Biochemist: Which surface of the target does this nanobody cover?

Structural biologist: It covers one face of a helix, plus the following loop and strand, in 4a-hydroxytetrahydrobiopterin dehydratase from Burkholderiales. The structures are computer models, and every effect on binding is predicted by scoring them, not measured.

Biochemist: I have both chains numbered sequentially, without an antibody numbering scheme.

The target is: MNAPHTSCDQHARVPVLDITAIATHLNRVPQWKIEDERLTRSFHFSTAAEAAVFVNRVAAMAESCNHHPRVDWWKRDVTLELYTHKSNGLTVRDFEFAETCDPLSEAIA

The starting nanobody is: DVQLVESGGGLVQPGGSLRLSCAASESTIKGYIMAWYRQGPGEQRELVAVITATAQPLYADSVKGRFTISRDNAKNMVYLLMSNLRPEDTAVYYCNRLGGEPWGQGTQVTVSS

Predicted complex (target, then binder):
């Protein structure tokens, strides 16, 4: 497999985004929303096997980046919640993770 | 080249409410992040609230819980409902696309006893 891999920046702390930056990032990930101060999206797959593939890819990326979403998987549905606990808020790391999840979910068929 | 006209300002007592309107012409607001700013006497213009293209609102800490931003893309309108107004909310209020120019004339809100 010759596909490039994305590696997250693992700096110890990243600044919390202000509302201007949050709004700008949200506009680029329109299927994500802020819910309870978390960046959240639910993904629906045609089969549970496809959902499992997605969960595994998310888990691998989370380990590589040391940035771990909350993952709720039920049958064919997966919900991700993103937050940067080290910074006590939303950061670019949350949005970068979200931006990667969207095309990753679309590549699973 | 969007033209923005703010309205709905006025004189109000502390604790009162006002609803500001922003009418866009020439171009649609659909797809754009829209924002309300304000500029008090002798102050820099500051961001008050934003609303994303999918209508998700975000607020400055100073107005959170008191102000509500909304949009109606079909009417090309953005609104700011201001509740529990305080003297420090006195300002000229402007609407724009986030980071956009030019600015309209704004609408004056004066909160005074």
């Amino acid at each position: 497999m010759n596909a490039p891999h994305t590696s997250c920046d693992q700096h110890a702390r990243v600044p919390v985004l202000d509302i201007t930056a949050i709004a700008t990032h949200l506009n680029r990930v329109p299927q994500w929303k802020i819910e309870d101060e978390r960046l959240t999206r639910s993904f629906h797959f045609s089969t549970a096997a496809e959902a499992a593939v997605f969960v595994n890819r998310v888990a691998a990326m989370a380990e590589s980046c040391n940035h771990h979403p909350r993952v709720d998987w039920w049958k064919r549905d997966v919900t991700l919640e993103l937050y940067t606990h080290k910074s006590n808020g939303l950061t670019v790391r949350d949005f970068e993770f979200a931006e990667t999840c969207d095309p990753l979910s679309e590549a699973i068929a | 080249d969007v033209q923005l006209v703010e309205s709905g300002g006025g004189l109000v007592q502390p604790g009162g409410s006002l609803r500001l309107s922003c009418a866009a012409s020439e171009s649609t607001i659909k797809g754009y992040i829209m924002a309300w700013y304000r500029q008090g006497p002798g102050e820099q213009r500051e961001l008050v609230a934003v609303i994303t293209a999918t209508a998700q609102p975000l607020y400055a800490d100073s107005v959170k819980g008191r102000f509500t931003i909304s949009r109606d893309n079909a009417k090309n309108m953005v609104y700011l409902l201001m509740s529990n107004l305080r003297p420090e909310d006195t300002a000229v209020y402007y609407c724009n696309r986030l980071g956009g120019e030019p600015w309209g004339q704004g609408t004056q809100v004066t909160v005074s006893s």

With that as our template, how does a candidate with I33M in CDR1 and A53R and Y59F in CDR2 fare?

Structural biologist: It ranks lower. In the template, I33 rests against target A23 and N27, the backbone of A53 hydrogen-bonds to N27, and Y59 only grazes target I19. The candidate has no reliable placement, so I cannot trace the new contacts or single out one mutation.

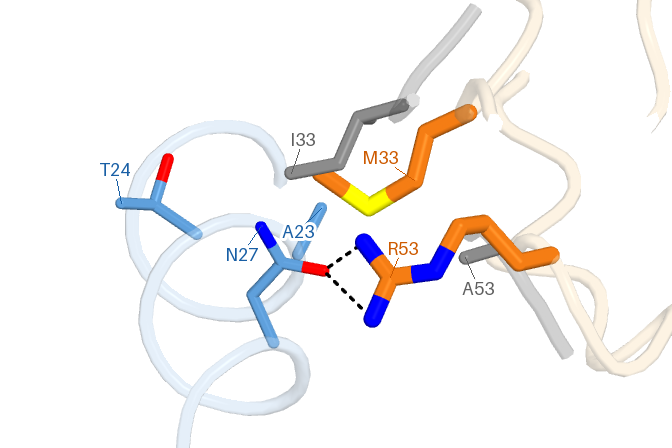
I33M and A53R near target A23, T24 and N27, with old side chains gray, new ones orange and target residues blue. Only one of the repeated predictions is pictured each time, with dashes for its possible hydrogen bonds; the discussion ignores those that don't recur across predictions.

Biochemist: What about L58M in CDR2?

Structural biologist: It is predicted to bind more weakly. L58 sits against a hydrophobic patch formed by target I19, I22 and A23. Methionine is also nonpolar, but its pose is uncertain. Branched leucine may fit this patch better than a longer, more flexible chain.

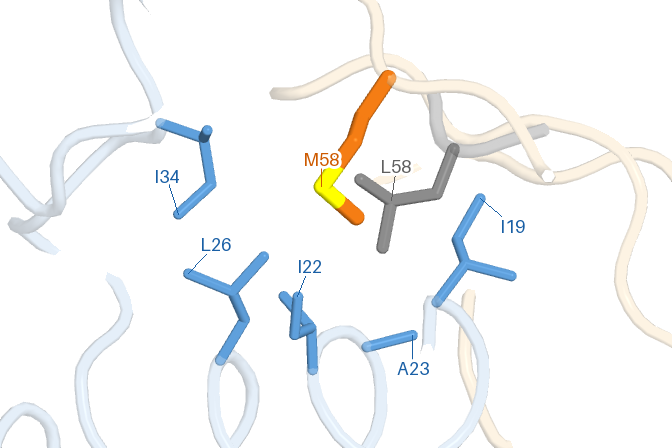
L58M beside target I19, I22, A23, L26 and I34.

Biochemist: And T52S, in the same loop?

Structural biologist: That ranks much lower. T52 contacts target A23 and L26, whereas the serine candidate has no dependable pose. Serine keeps the hydroxyl and drops the methyl group, which suggests that nonpolar contact matters here.

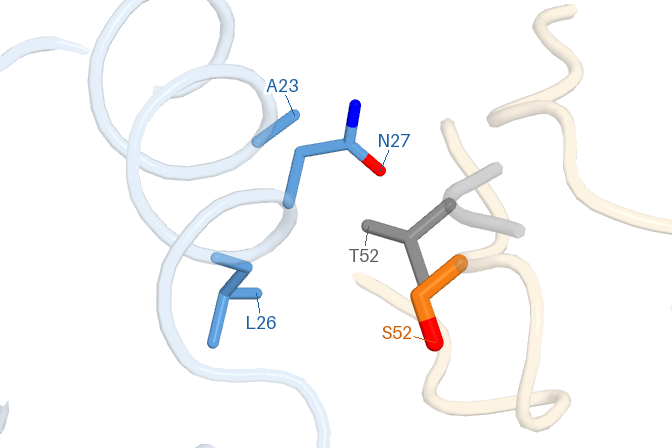
T52S next to target A23, L26 and N27.

Biochemist: How does T52F do?

Structural biologist: It is inferior by the score, and its placement is unresolved. Phenylalanine offers plenty of nonpolar surface, but its ring may be too bulky for the space threonine occupies against target A23 and L26.

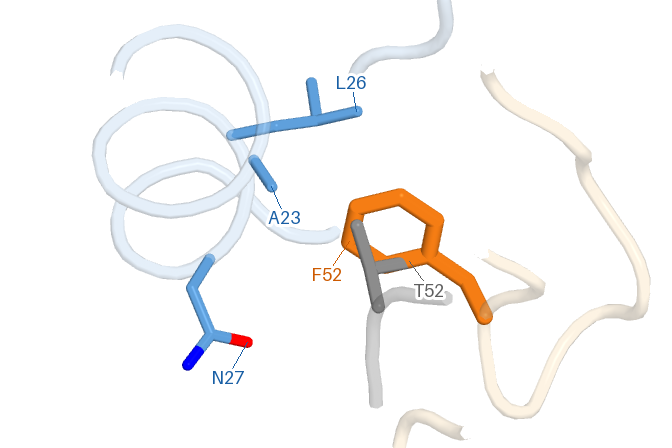
T52F with target A23, L26 and N27.

Biochemist: Suppose we combine V50S and L58V in CDR2 with L98H in CDR3.

Structural biologist: Predicted binding is far weaker. All of the original side chains lie on the target helix: V50 on A23, L58 on the I19 patch and L98 on T20. The replacements are smaller or more polar and plausibly cover it less well, though there is no trustworthy pose and their effects cannot be separated.

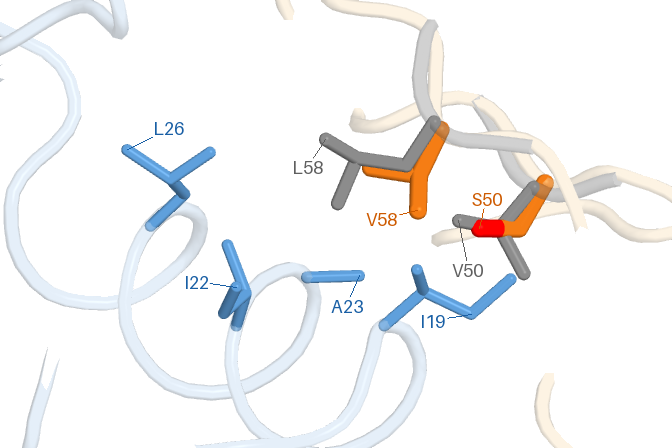
L58V and V50S, laid onto the earlier design's pose, near target I19, I22, A23 and L26.

Biochemist: What happens with Q56L in CDR2?

Structural biologist: The candidate is far inferior by the score. Q56 hydrogen-bonds to the backbone of target W32 and I34 and leans on target K33. The leucine version cannot be placed with confidence, but its side chain has no way to make those bonds, a likely reason for the drop.

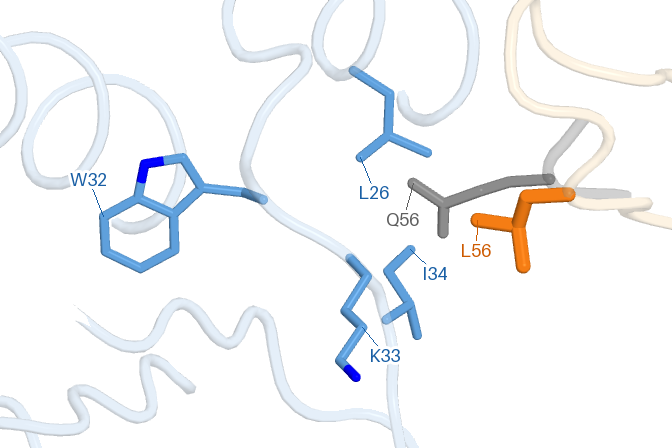
Q56L beside target L26, W32, K33 and I34.

Biochemist: How about T52I, A53T and A55E together, all in CDR2?

Structural biologist: This candidate is predicted to bind far more tightly and becomes the template. I52 keeps threonine's contacts with target A23 and L26 and also reaches N27. T53 retains the backbone hydrogen bond to target N27, while adding further hydrogen bonding and close contact with it. Position 55 has no consistent target contact before or after. A snugger fit around N27 is a reasonable explanation, but no mutation can be credited alone.

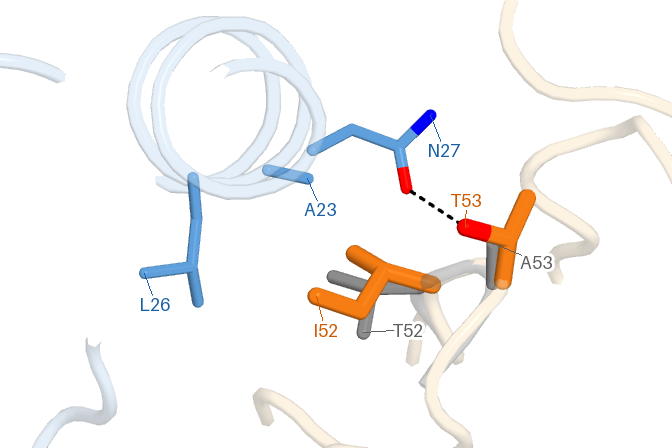
T52I and A53T against target A23, L26 and N27.

Biochemist: From there, what do I52F, Q56D and Y59M in CDR2 do?

Structural biologist: They rank far lower, with no reliable pose. I52 fits against the target helix, Q56 bonds to the target backbone and now also touches target L26, and Y59 is peripheral. Phenylalanine may crowd the helix, and the shorter, charged aspartate may miss glutamine's bonds, but their shares are unknown.

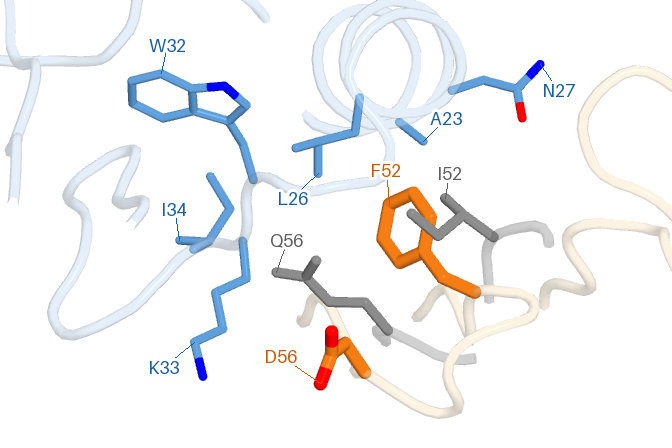
I52F and Q56D among target A23, L26, N27, W32, K33 and I34.

Biochemist: And T54N in CDR2?

Structural biologist: It is superior by the score, so it joins the template. T54 simply rests on P30 in the target loop, while N54 hydrogen-bonds to that proline's backbone. Proline's backbone carbonyl is an acceptor, and the short amide seems well placed to donate to it.

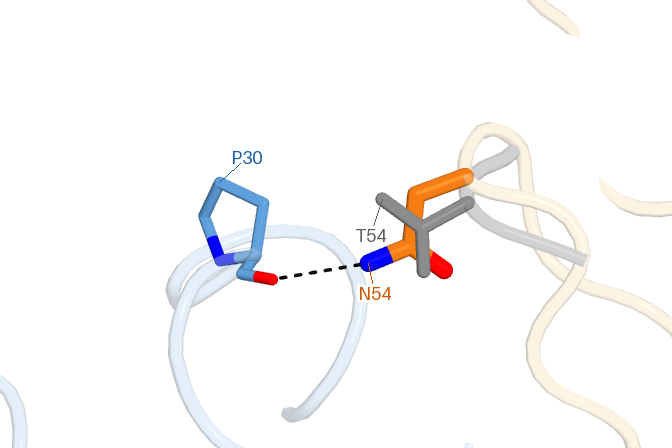
T54N next to target P30.

Biochemist: What is the result for Q56V?

Structural biologist: It is predicted to bind much more weakly, and its position is uncertain. Valine is short and nonpolar, so it cannot replace glutamine's bonds to the backbone of target W32 and I34.

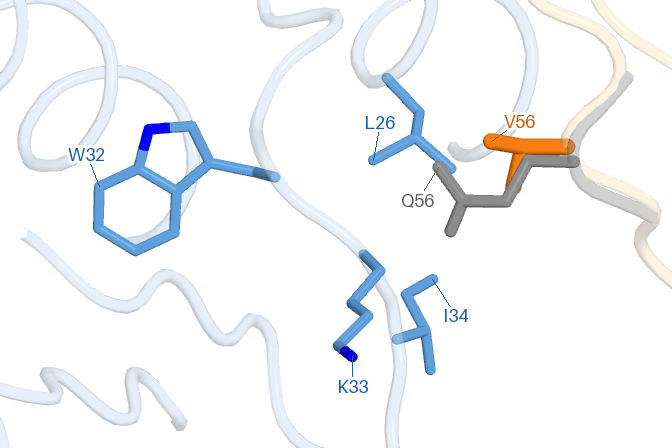
Q56V near target L26, W32, K33 and I34.

Biochemist: And for N54Y?

Structural biologist: That falls far down the ranking. No dependable pose emerges, but tyrosine's hydroxyl sits at the far end of a large ring, making it an unlikely substitute for asparagine's bond to target P30.

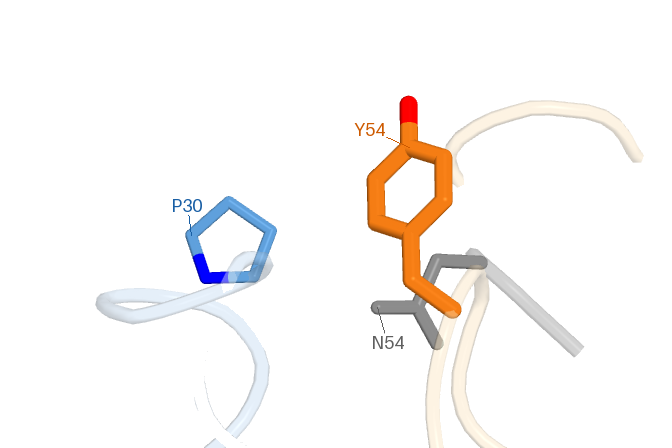
N54Y beside target P30.

Biochemist: Does Y59R in CDR2 change anything?

Structural biologist: It is much inferior by the score. Tyrosine and arginine both just brush target I19, so the contacts do not explain the drop.

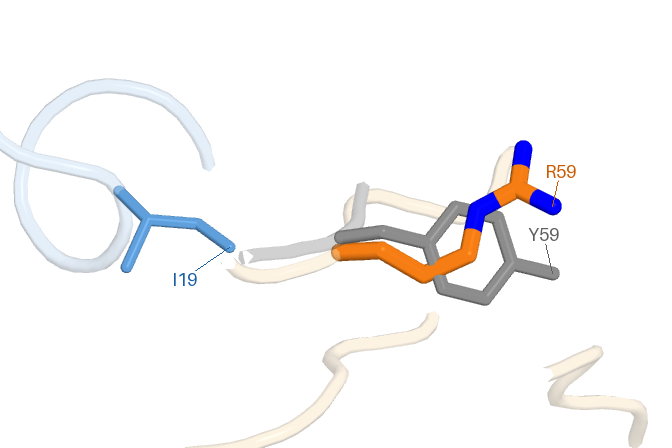
Y59R near target I19.

Biochemist: What about G99Q in CDR3?

Structural biologist: Predicted binding is tighter, and the template takes this mutation too. Glycine makes no lasting contact, whereas Q99 lies against target T20, which binder L98 also touches. The added side chain probably covers more of the helix.

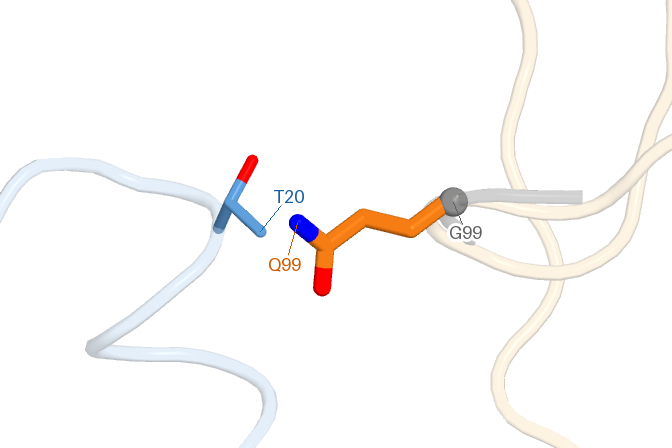
G99Q next to target T20.

Biochemist: How does N54R compare with that template?

Structural biologist: It ranks far lower. Arginine trades the hydrogen bond to target P30 for contact with that residue and bonds to the backbone of target L26, V29 and W32. Binder K64 also gains a salt bridge with target E37. However, binder Q56 loses its bond to target W32. The long arginine may disturb glutamine's arrangement, so extra contacts need not mean a better interface.

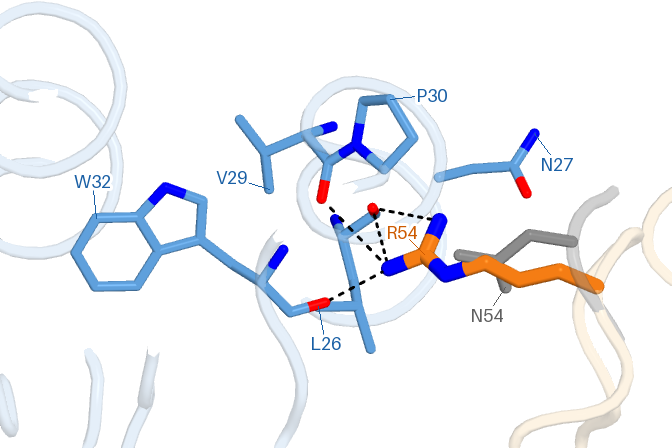
N54R among target L26, N27, V29, P30 and W32.

Biochemist: And I52N, T53I and L58T together in CDR2?

Structural biologist: The combination is predicted to bind far more weakly, and its pose is unsettled. In the template, I52 touches target A23, L26 and N27, T53 bonds to N27, and L58 spans target I19, I22, A23, L26 and I34. The mutations put polar groups on largely nonpolar surfaces and remove the hydroxyl beside N27. Any of these could contribute.

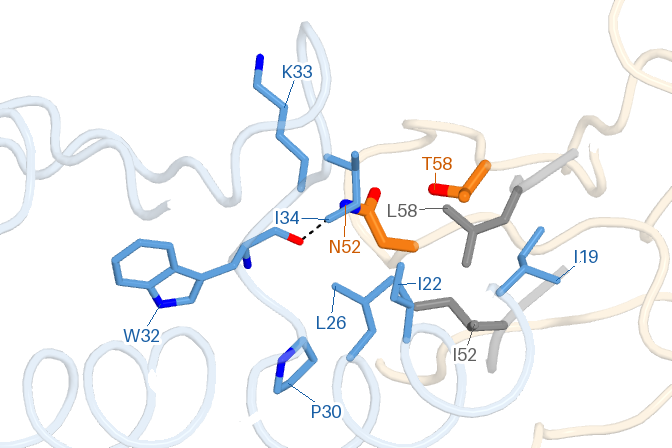
L58T and I52N with target I19, I22, L26, P30, W32, K33 and I34.

Biochemist: Where does Q56I land?

Structural biologist: It ranks much lower. Isoleucine still touches target K33, but loses the contact with target L26 and the bonds to the W32 and I34 backbone. Binder T53 also fits less closely against target N27. Nonpolar contact apparently cannot stand in for the amide.

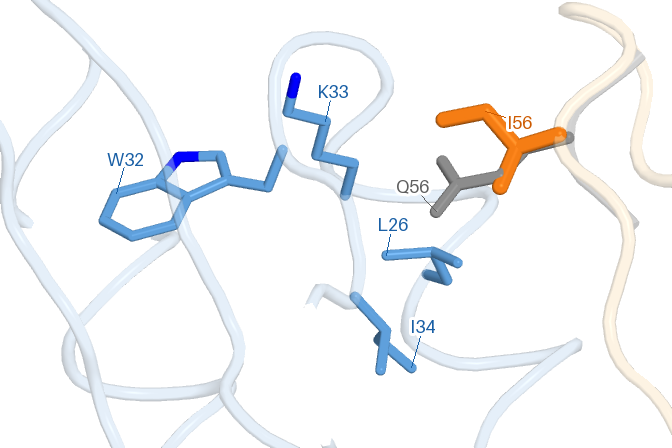
Q56I beside target L26, W32, K33 and I34.

Biochemist: What does N54V do?

Structural biologist: It is inferior by the score. Valine rests on target P30, as the original threonine does, without asparagine's hydrogen bond. Binder L58 also loses contact with target I19. This fits the idea that a compact donor suits position 54.

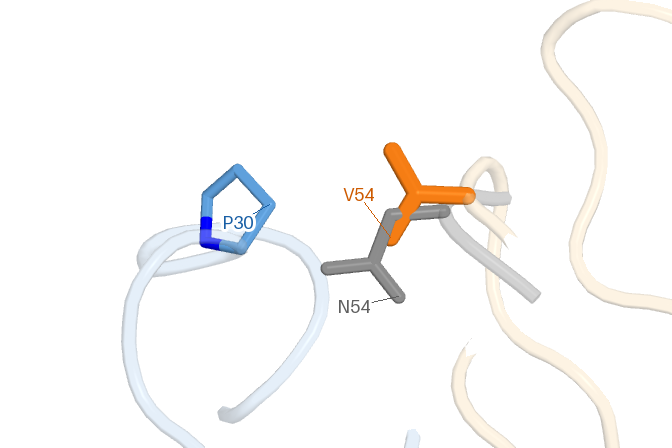
N54V against target P30.

Biochemist: Consider T53E and N54A in CDR2 with Q99E in CDR3.

Structural biologist: That candidate is far inferior by the score. E53 keeps only the backbone bond to target N27, losing threonine's other interactions there. A54 scarcely reaches target P30 and has no bond to it, while E99 still touches target T20. The lost hydrogen bonds are plausible causes, though the added negative charges could also matter.

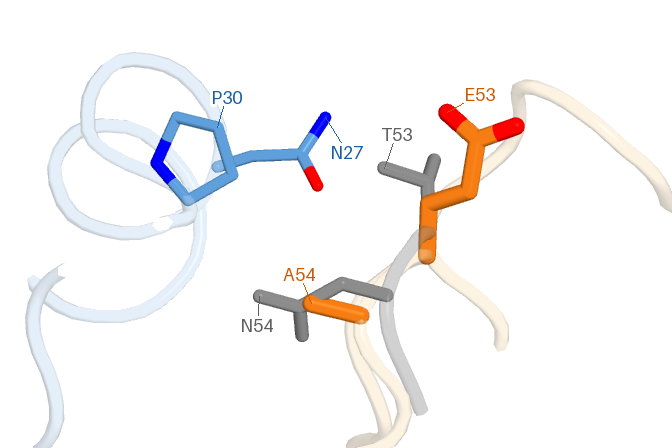
T53E and N54A near target N27 and P30.

Biochemist: And Q56W?

Structural biologist: Predicted binding is much weaker, with no convincing pose. Tryptophan can donate a hydrogen bond, but its bulky ring probably cannot match the way glutamine both donates and accepts along the backbone of target W32 and I34.

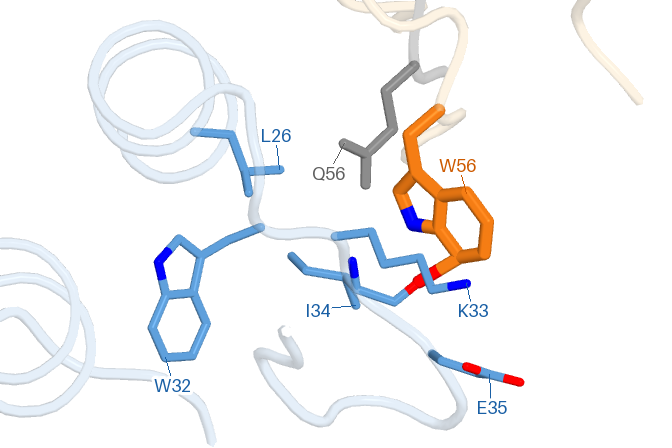
Q56W near target L26, W32, K33, I34 and E35.

Biochemist: Which design is best overall?

Structural biologist: The template carrying T52I, A53T, T54N, A55E and G99Q. It ranks far above the start, and its interface is predicted with confidence.

Its sequence is: DVQLVESGGGLVQPGGSLRLSCAASESTIKGYIMAWYRQGPGEQRELVAVIITNEQPLYADSVKGRFTISRDNAKNMVYLLMSNLRPEDTAVYYCNRLQGEPWGQGTQVTVSS

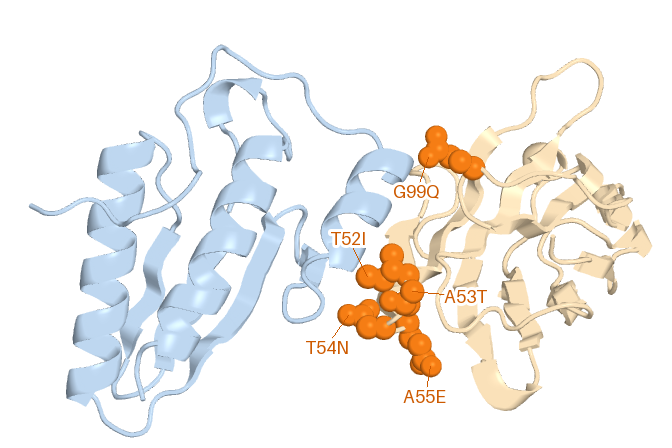
The whole final complex, with the target pale blue, the binder pale orange and side chains that differ from the start as orange spheres.

Biochemist: So what does this target want from a binder?

Structural biologist: The predictions favor nonpolar cover for its helix and well-placed hydrogen bonds alongside, mostly from CDR2. Binder L58 and I52 lie over the patch around target A23 and L26, supported by I33, V50 and framework L47. Leucine suits position 58, and a medium, branched side chain suits 52. Binder L98 and Q99 cover target T20.

For the polar contacts, they favor threonine at binder position 53 beside target N27, although it only appears together with other mutations, and asparagine at 54 for the target P30 backbone. The clearest preference is glutamine at 56 for the backbone of target W32 and I34, since every candidate replacing it ranks far lower.

They argue against serine or an aromatic ring at binder position 52, bulky or purely nonpolar side chains at 54, arginine at 59, and giving up the amide at 56.